Editing a nanobody against a FeoA family protein

The target is a FeoA family protein from Bacillaceae: MQLYQCKGSTKCIIKKLPKACILQSLGICEGLNISVYSKAPFGGPVLIQAGRRKVALGKEVANNIMVEVV

The starting nanobody, numbered sequentially like the target, is: QVQLQESGGGLVQTGGSLRLSCKASGRTFSTYEVAWSRQAPGKQREFVASISSNGRDTYYSGSVKGRFTVSRDNAKETVYLQMNDLKPEDSAVYYCAALLPIFVLDDDDPFLYWGRGTQVTVSS

Computed backbone of the complex, before any changes:
């Protein structure tokens, strides 16, 4: 499913994502376990924990990241 | 900090058109994704439309798709919402919001900025 469609308090594994330098530099890659801990309403970002980092990902990014809920 | 100001609201007849603007001050607006939402009296705020930072991707709620168009002019640091074929159910306060597409959170910085809203009223 798309990351943007995940609800808060969801744990998931990244299955597919765009090749972008900034995602790579943050360690966001296929197979990474992440936590979606919040989602801002009304077109707002998804808030995730990825490794040691908390990251807000806007709709244009999170729509292109595919995840599997665990 | 980014400060947002909506404009272009007003009173219009059913079937009419309005163009809303969302202007930013401070930081470079062209790096921000922008979303429009609206809230009618007694109703929950709802998503209307959004546009990617480079302007290439747009998204619409089902209730406005085909009637509304979101666009941006990054040289003028402005995002527009063109509203055509307006209906009384489109009456609401319209808000714009801005966010960076990828933002590493620290404790001090906001990641989402809101405008103050502009009223749109569609008469029968």
């Amino acid at each position: 499913m798309q990351l943007y469609q995940c609800k808060g308090s969801t744990k998931c594994i990244i299955k597919k994502l765009p090749k972008a330098c900034i995602l790579q530099s943050l360690g966001i890659c296929e197979g990474l376990n992440i936590s979606v801990y919040s989602k801002a309403p009304f077109g707002g970002p998804v808030l995730i924990q990825a490794g040691r980092r908390k990251v807000a990902l806007g709709k244009e990014v999170a729509n292109n990241i595919m995840v599997e809920v665990v | 900090q980014v400060q947002l100001q909506e404009s272009g609201g007003g009173l219009v007849q059913t079937g009419g058109s309005l163009r809303l603007s969302c202007k930013a001050s401070g930081r470079t607006f062209s790096t921000y994704e922008v979303a429009w939402s609206r809230q009618a009296p007694g109703k929950q705020r709802e998503f209307v439309a959004s546009i990617s930072s480079n302007g290439r991707d747009t998204y619409y709620s089902g209730s406005v798709k085909g009637r509304f168009t979101v666009s941006r002019d990054n040289a003028k640091e402005t995002v527009y919402l063109q509203m055509n074929d307006l209906k009384p159910e489109d009456s609401a306060v319209y808000y714009c919001a801005a966010l960076l597409p990828i933002f590493v959170l620290d404790d001090d910085d906001p990641f989402l900025y809101w405008g103050r809203g502009t009223q749109v009223t569609v008469s029968s």

All structures and binding effects here are computed predictions, not measurements.

The first trial, L105I/F111E, is expected to reduce affinity sharply. In the binder's CDR3, Leu105 lies against target Lys54 and shares a backbone hydrogen bond with it, while Phe111 covers target Pro45, Leu47 and Ala56. The variant has no reliable bound model. A charge on that nonpolar patch is a plausible cause, but the two edits cannot be separated.

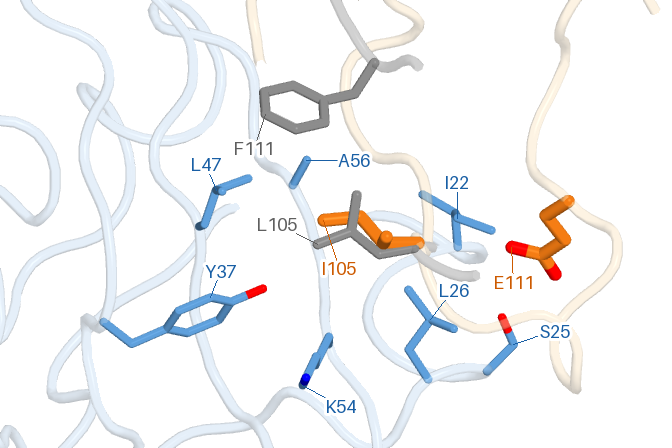
L105I/F111E near target Leu47, Lys54 and Ala56, with old side chains gray, new ones orange and target residues blue. Throughout, dashed lines are the polar contacts of just the one model drawn; a bond that most other predictions lack is treated as absent in the text.

Trial 2, F103G, lowers the expected affinity. Binder residue 103 keeps its backbone hydrogen bond to target Ala56, and Leu105 even gains contact with that alanine. The contacts do not explain the loss; glycine may make the loop too flexible.

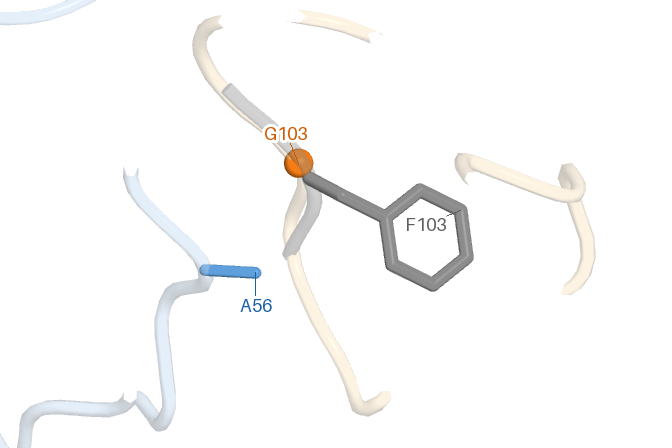
F103G beside target Ala56.

With P101S, in trial 3, a large drop in affinity is expected. CDR3 residue Pro101 rests against target Glu60 and forms a backbone hydrogen bond with target Gly58. With serine, the binder cannot be placed confidently, perhaps because proline's ring holds the loop in its binding shape.

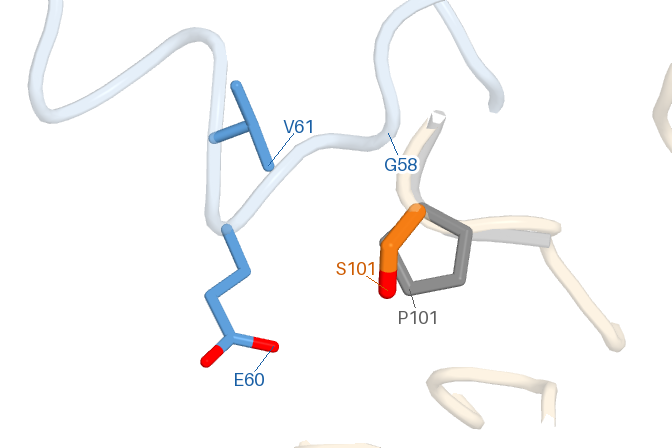
P101S near target Gly58, Glu60 and Val61.

Trial 4, P101F, is also expected to reduce affinity greatly, and leaves the binding mode uncertain. Since a small polar residue and a large nonpolar one both fare badly, the site probably depends on proline's particular geometry.

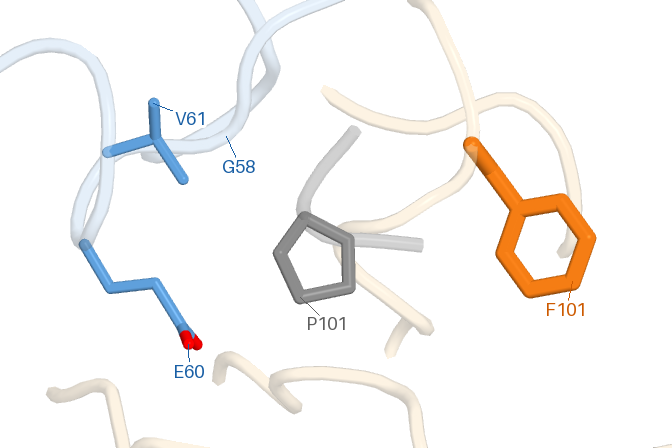
P101F overlaid on the baseline pose, near target Gly58, Glu60 and Val61.

Trial 5, L105Y, is expected to enhance affinity. Tyrosine keeps leucine's contact and backbone bond with target Lys54 and also reaches target Leu47, Val55 and Ala56. Binder Asp107 gains a salt bridge to Lys54 as well. The broad ring seems to suit this largely nonpolar strand surface, and the variant becomes the baseline.

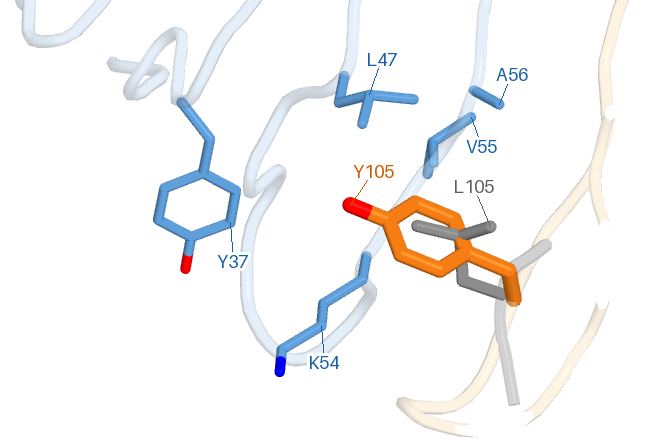
L105Y among target Tyr37, Leu47, Lys54, Val55 and Ala56.

In trial 6, S52T/P101Y brings a steep fall in expected affinity. Both Ser52, in the binder's CDR2, and Pro101 touch target Glu60 in the baseline, and no dependable complex emerges once they change. Losing the proline could suffice, so threonine's own effect is unknown.

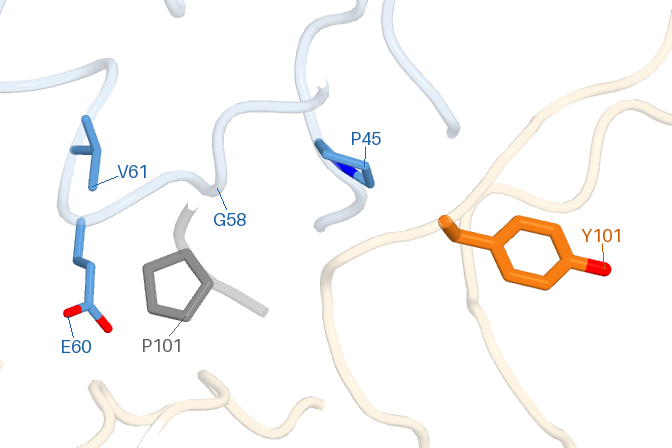
P101Y overlaid on the baseline pose, near target Pro45, Gly58, Glu60 and Val61.

Trial 7, Y59D/P101K, is expected to reduce affinity severely. The binder's Tyr59, in CDR2, leans on target Lys59 and hydrogen-bonds to target Asn63. The new charges might seem to complement target Lys59 and Glu60, yet the variant finds no convincing position. Proline is again missing, which obscures the role of the tyrosine.

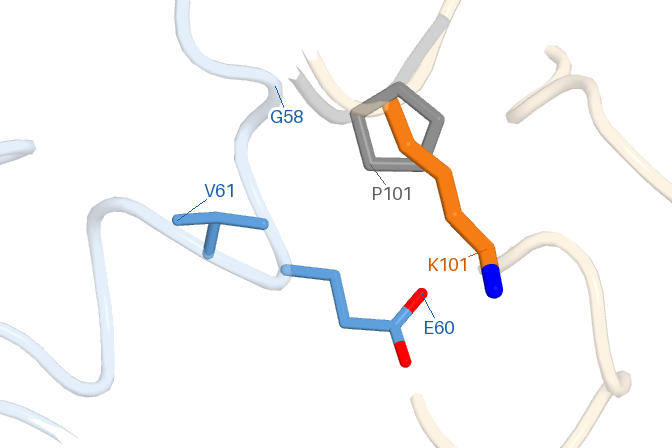
P101K near target Gly58, Glu60 and Val61.

For V104N, in trial 8, the expected loss of affinity is large. Val104 of CDR3 touches target Leu26 and Arg53, whereas the asparagine variant cannot be docked with confidence. A polar amide is probably a poor partner for the leucine on this helix.

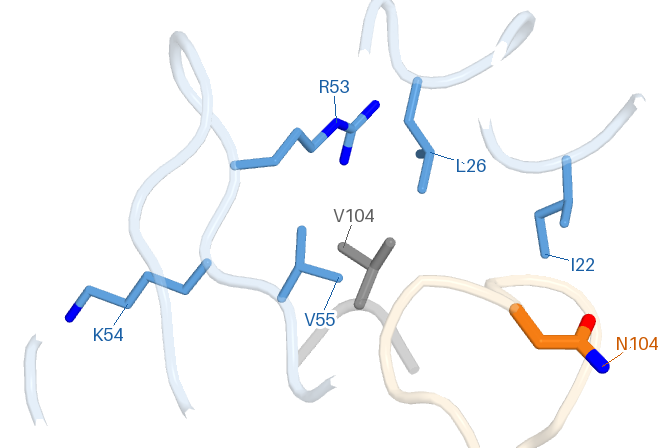
V104N overlaid on the baseline pose, near target Leu26, Arg53 and Val55.

Trial 9 combines E33D/Y59F and is expected to reduce affinity considerably. Glu33, in the binder's CDR1, sits against target Gly58, Lys59 and Glu60 and hydrogen-bonds to the backbone of the latter two. Aspartate has a shorter reach, and phenylalanine lacks the hydroxyl for bonding to target Asn63. Either change could account for the uncertain complex that results.

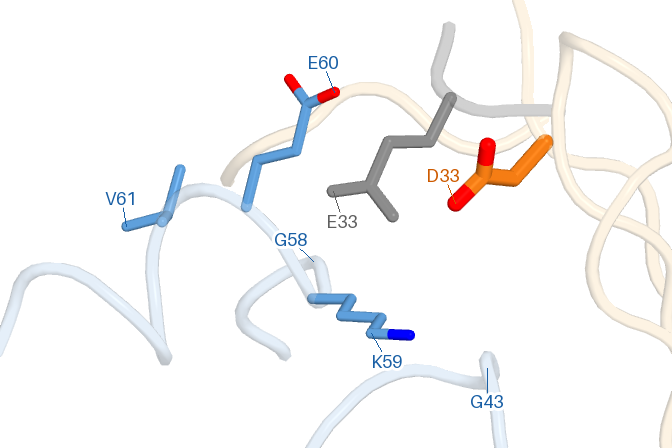
E33D near target Gly58, Lys59 and Glu60.

Expected affinity falls a long way with Y105Q in trial 10. Glutamine retains the contact and backbone bond with target Lys54 and adds a hydrogen bond to target Tyr37, while binder Phe103 comes against target Ala56. However, residue 105 no longer touches target Leu47, Val55 or Ala56, and the salt bridge from binder Asp107 disappears. A polar contact apparently cannot replace the nonpolar surface that tyrosine or leucine offers here.

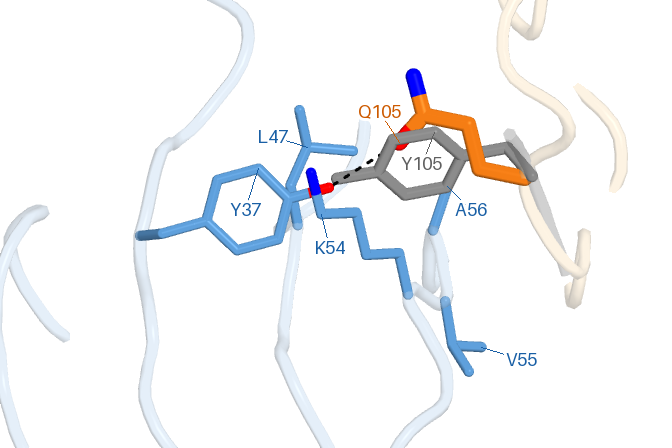
Y105Q among target Tyr37, Leu47, Lys54, Val55 and Ala56.

Trial 11, F103Q/Y105L, is expected to enhance affinity. Gln103 makes the same backbone bond to target Ala56 as phenylalanine did. The restored Leu105 keeps its backbone bond to target Lys54 and touches that residue and Ala56, but gives up target Leu47 and Val55. The binder also loses the Asp107 salt bridge and Phe111's contact with Ala56, so contacts do not explain the gain.

This variant becomes the baseline. It differs from the starting nanobody only by F103Q, which isolates glutamine as the source of its advantage over that design. Possibly a polar side chain suits a position that binds through its backbone, while restraining the loop more than glycine does.

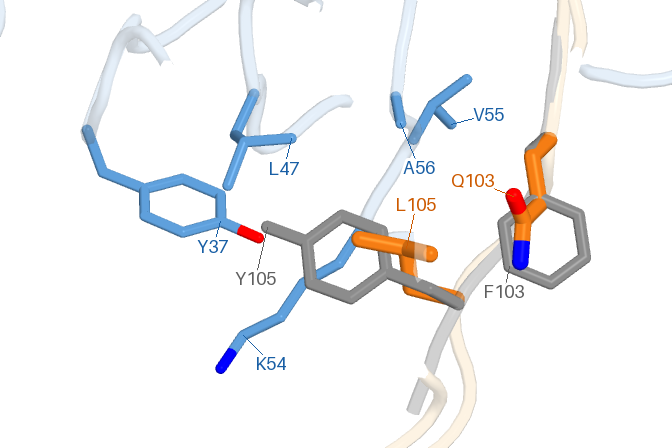
F103Q/Y105L near target Leu47, Lys54, Val55 and Ala56.

P101Y/Q103S, in trial 12, is expected to reduce affinity heavily. The baseline's backbone bonds from these positions to target Gly58 and Ala56 give way to an unreliable model. This matches the earlier proline replacements and says little about serine at 103.

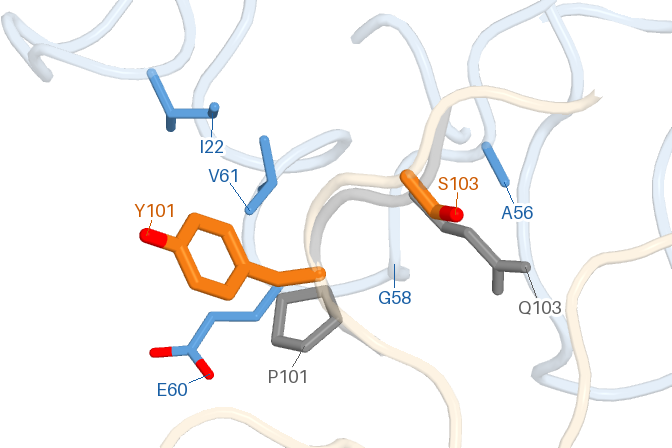
P101Y/Q103S near target Ala56, Gly58, Glu60 and Val61.

Trial 13, S53M/V104I, gives a much lower expected affinity, with no trustworthy bound arrangement. Ser53 of the binder's CDR2 hydrogen-bonds to target Glu60 through both backbone and side chain, and methionine cannot replace the hydroxyl. Isoleucine may also crowd target Leu26, where Val104 fits. Neither edit can be singled out.

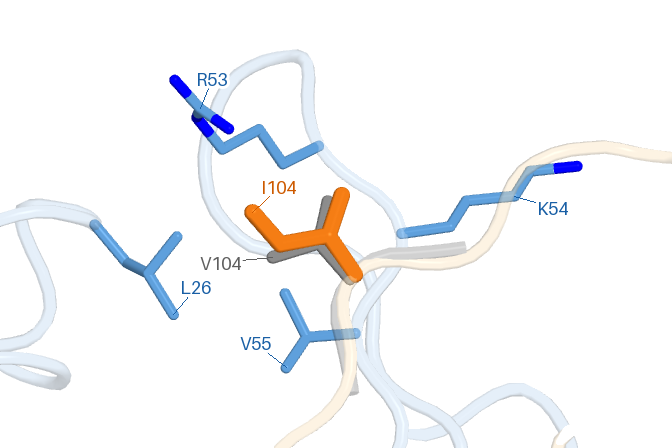
V104I near target Leu26, Arg53, Lys54 and Val55.

In trial 14, E33S is expected to reduce affinity substantially. The edit removes a negative charge close to target Glu60, but serine makes no stable contact with the target. The interface also shifts: binder Ser50 bonds to the backbone of target Phe42, and binder Tyr59 meets target Phe42 and Gly43. Meanwhile, the binder's Arg45, Phe47 and Ser52 lose contact with target Phe42, Gly43 and Glu60, respectively. Glutamate's bonds to the backbone of target Lys59 and Glu60, at the start of a helix, probably anchor the binder and outweigh the repulsion.

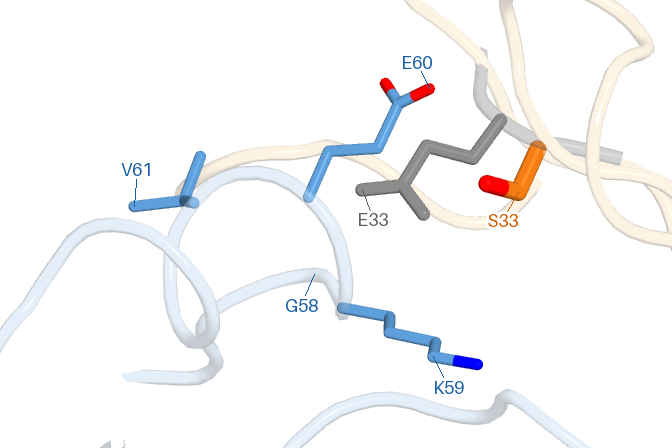
E33S near target Gly58, Lys59, Glu60 and Val61.

A major reduction in affinity is expected from Q103V/F111L in trial 15, and the binder's placement becomes doubtful. Leucine offers less surface than Phe111 to target Pro45 and Leu47, while branched valine could disturb the backbone that bonds to target Ala56. Their individual contributions remain unresolved.

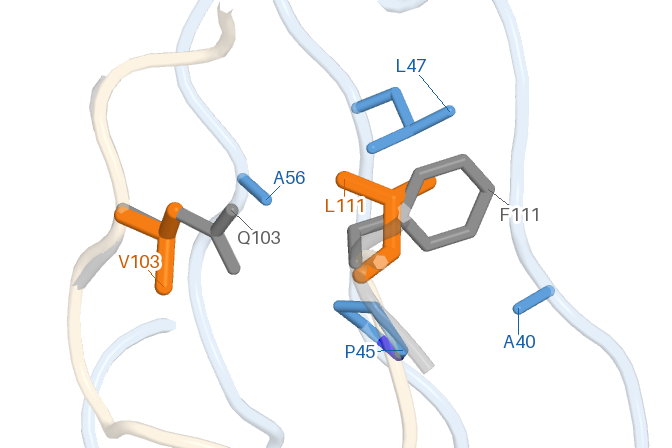
Q103V/F111L near target Ala40, Pro45, Leu47 and Ala56.

Trial 16, I102G, is expected to reduce affinity drastically. Ile102 of CDR3 nestles among target Ile22, Leu23, Leu57 and Val61, and the glycine variant yields no credible complex. Removing the side chain presumably leaves this hydrophobic pocket empty and loosens the loop.

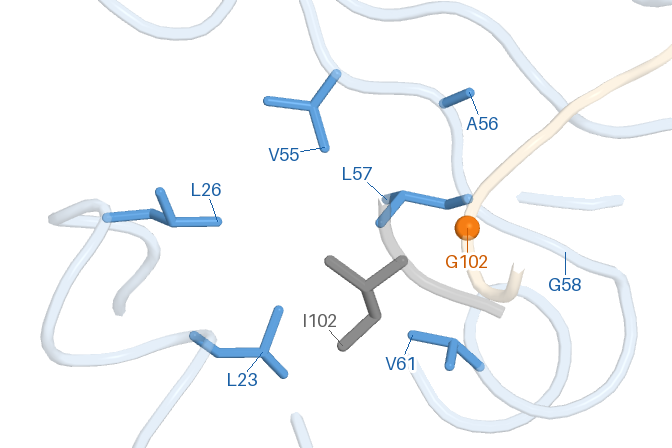
I102G overlaid on the baseline pose, near target Leu23, Leu26, Leu57 and Val61.

With S53R/I102M, in trial 17, expected affinity is far lower. Binder Arg53 keeps the backbone bond to target Glu60 and forms a salt bridge with it. Met102 still touches target Ile22, Leu23 and Leu57, but trades Val61 for Leu26 and Val55. Binder Leu99 gains target Gly44, while binder Ser52 and Pro101 lose Glu60. The longer side chains may disturb the fit around the Glu60 helix, though either edit could be responsible.

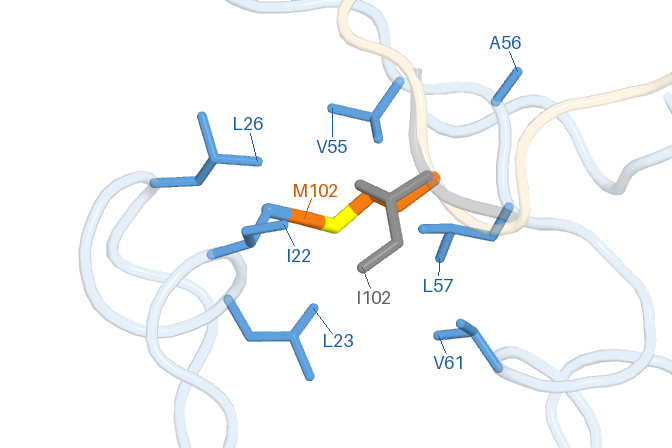
I102M among target Ile22, Leu23, Leu26, Val55, Leu57 and Val61.

The best design overall comes from trial 11 and carries only F103Q. Its interface is modelled with confidence, and it is expected to bind much more tightly than the starting nanobody: QVQLQESGGGLVQTGGSLRLSCKASGRTFSTYEVAWSRQAPGKQREFVASISSNGRDTYYSGSVKGRFTVSRDNAKETVYLQMNDLKPEDSAVYYCAALLPIQVLDDDDPFLYWGRGTQVTVSS

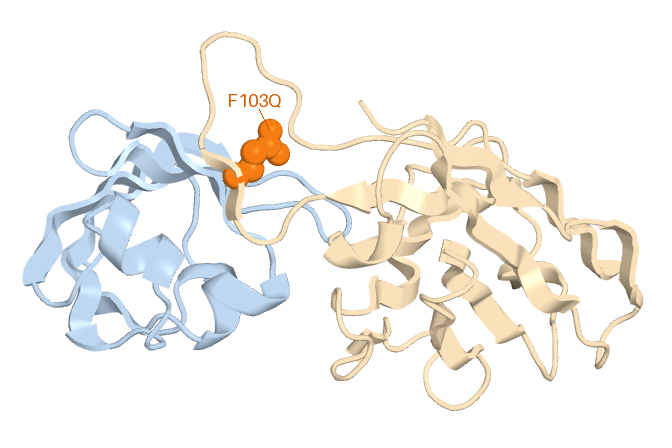
The final complex, with the target pale blue, the binder pale orange and the side chain changed by F103Q as orange spheres.

The predictions favor a CDR3 whose backbone bonds to target Gly58, Ala56 and Lys54 through binder positions 101, 103 and 105. They favor proline at 101, isoleucine at 102 for the hydrophobic pocket, and valine at 104 against target Leu26. Position 103 does best with glutamine. Position 105 suits leucine or tyrosine; tyrosine is preferred alongside Phe103 but is untested with Gln103.

Outside CDR3, the predictions favor the binder's Glu33 reaching the backbone of target Lys59 and Glu60. The best design also keeps binder Ser52 and Ser53 at target Glu60, binder Tyr59 at target Lys59 and Asn63, and Phe111 over target Pro45 and Leu47, though these are changed only in combinations. The binder's Leu99 at target Pro45, and its framework Arg45, Phe47 and Trp114 around target Phe42, go untested.

The changes to avoid, by these predictions, are replacing Pro101, putting glycine at 102 or 103, putting a polar amide at 104 or 105, and shortening Glu33 to serine. A new hydrogen bond or salt bridge is not in itself a sign of higher expected affinity.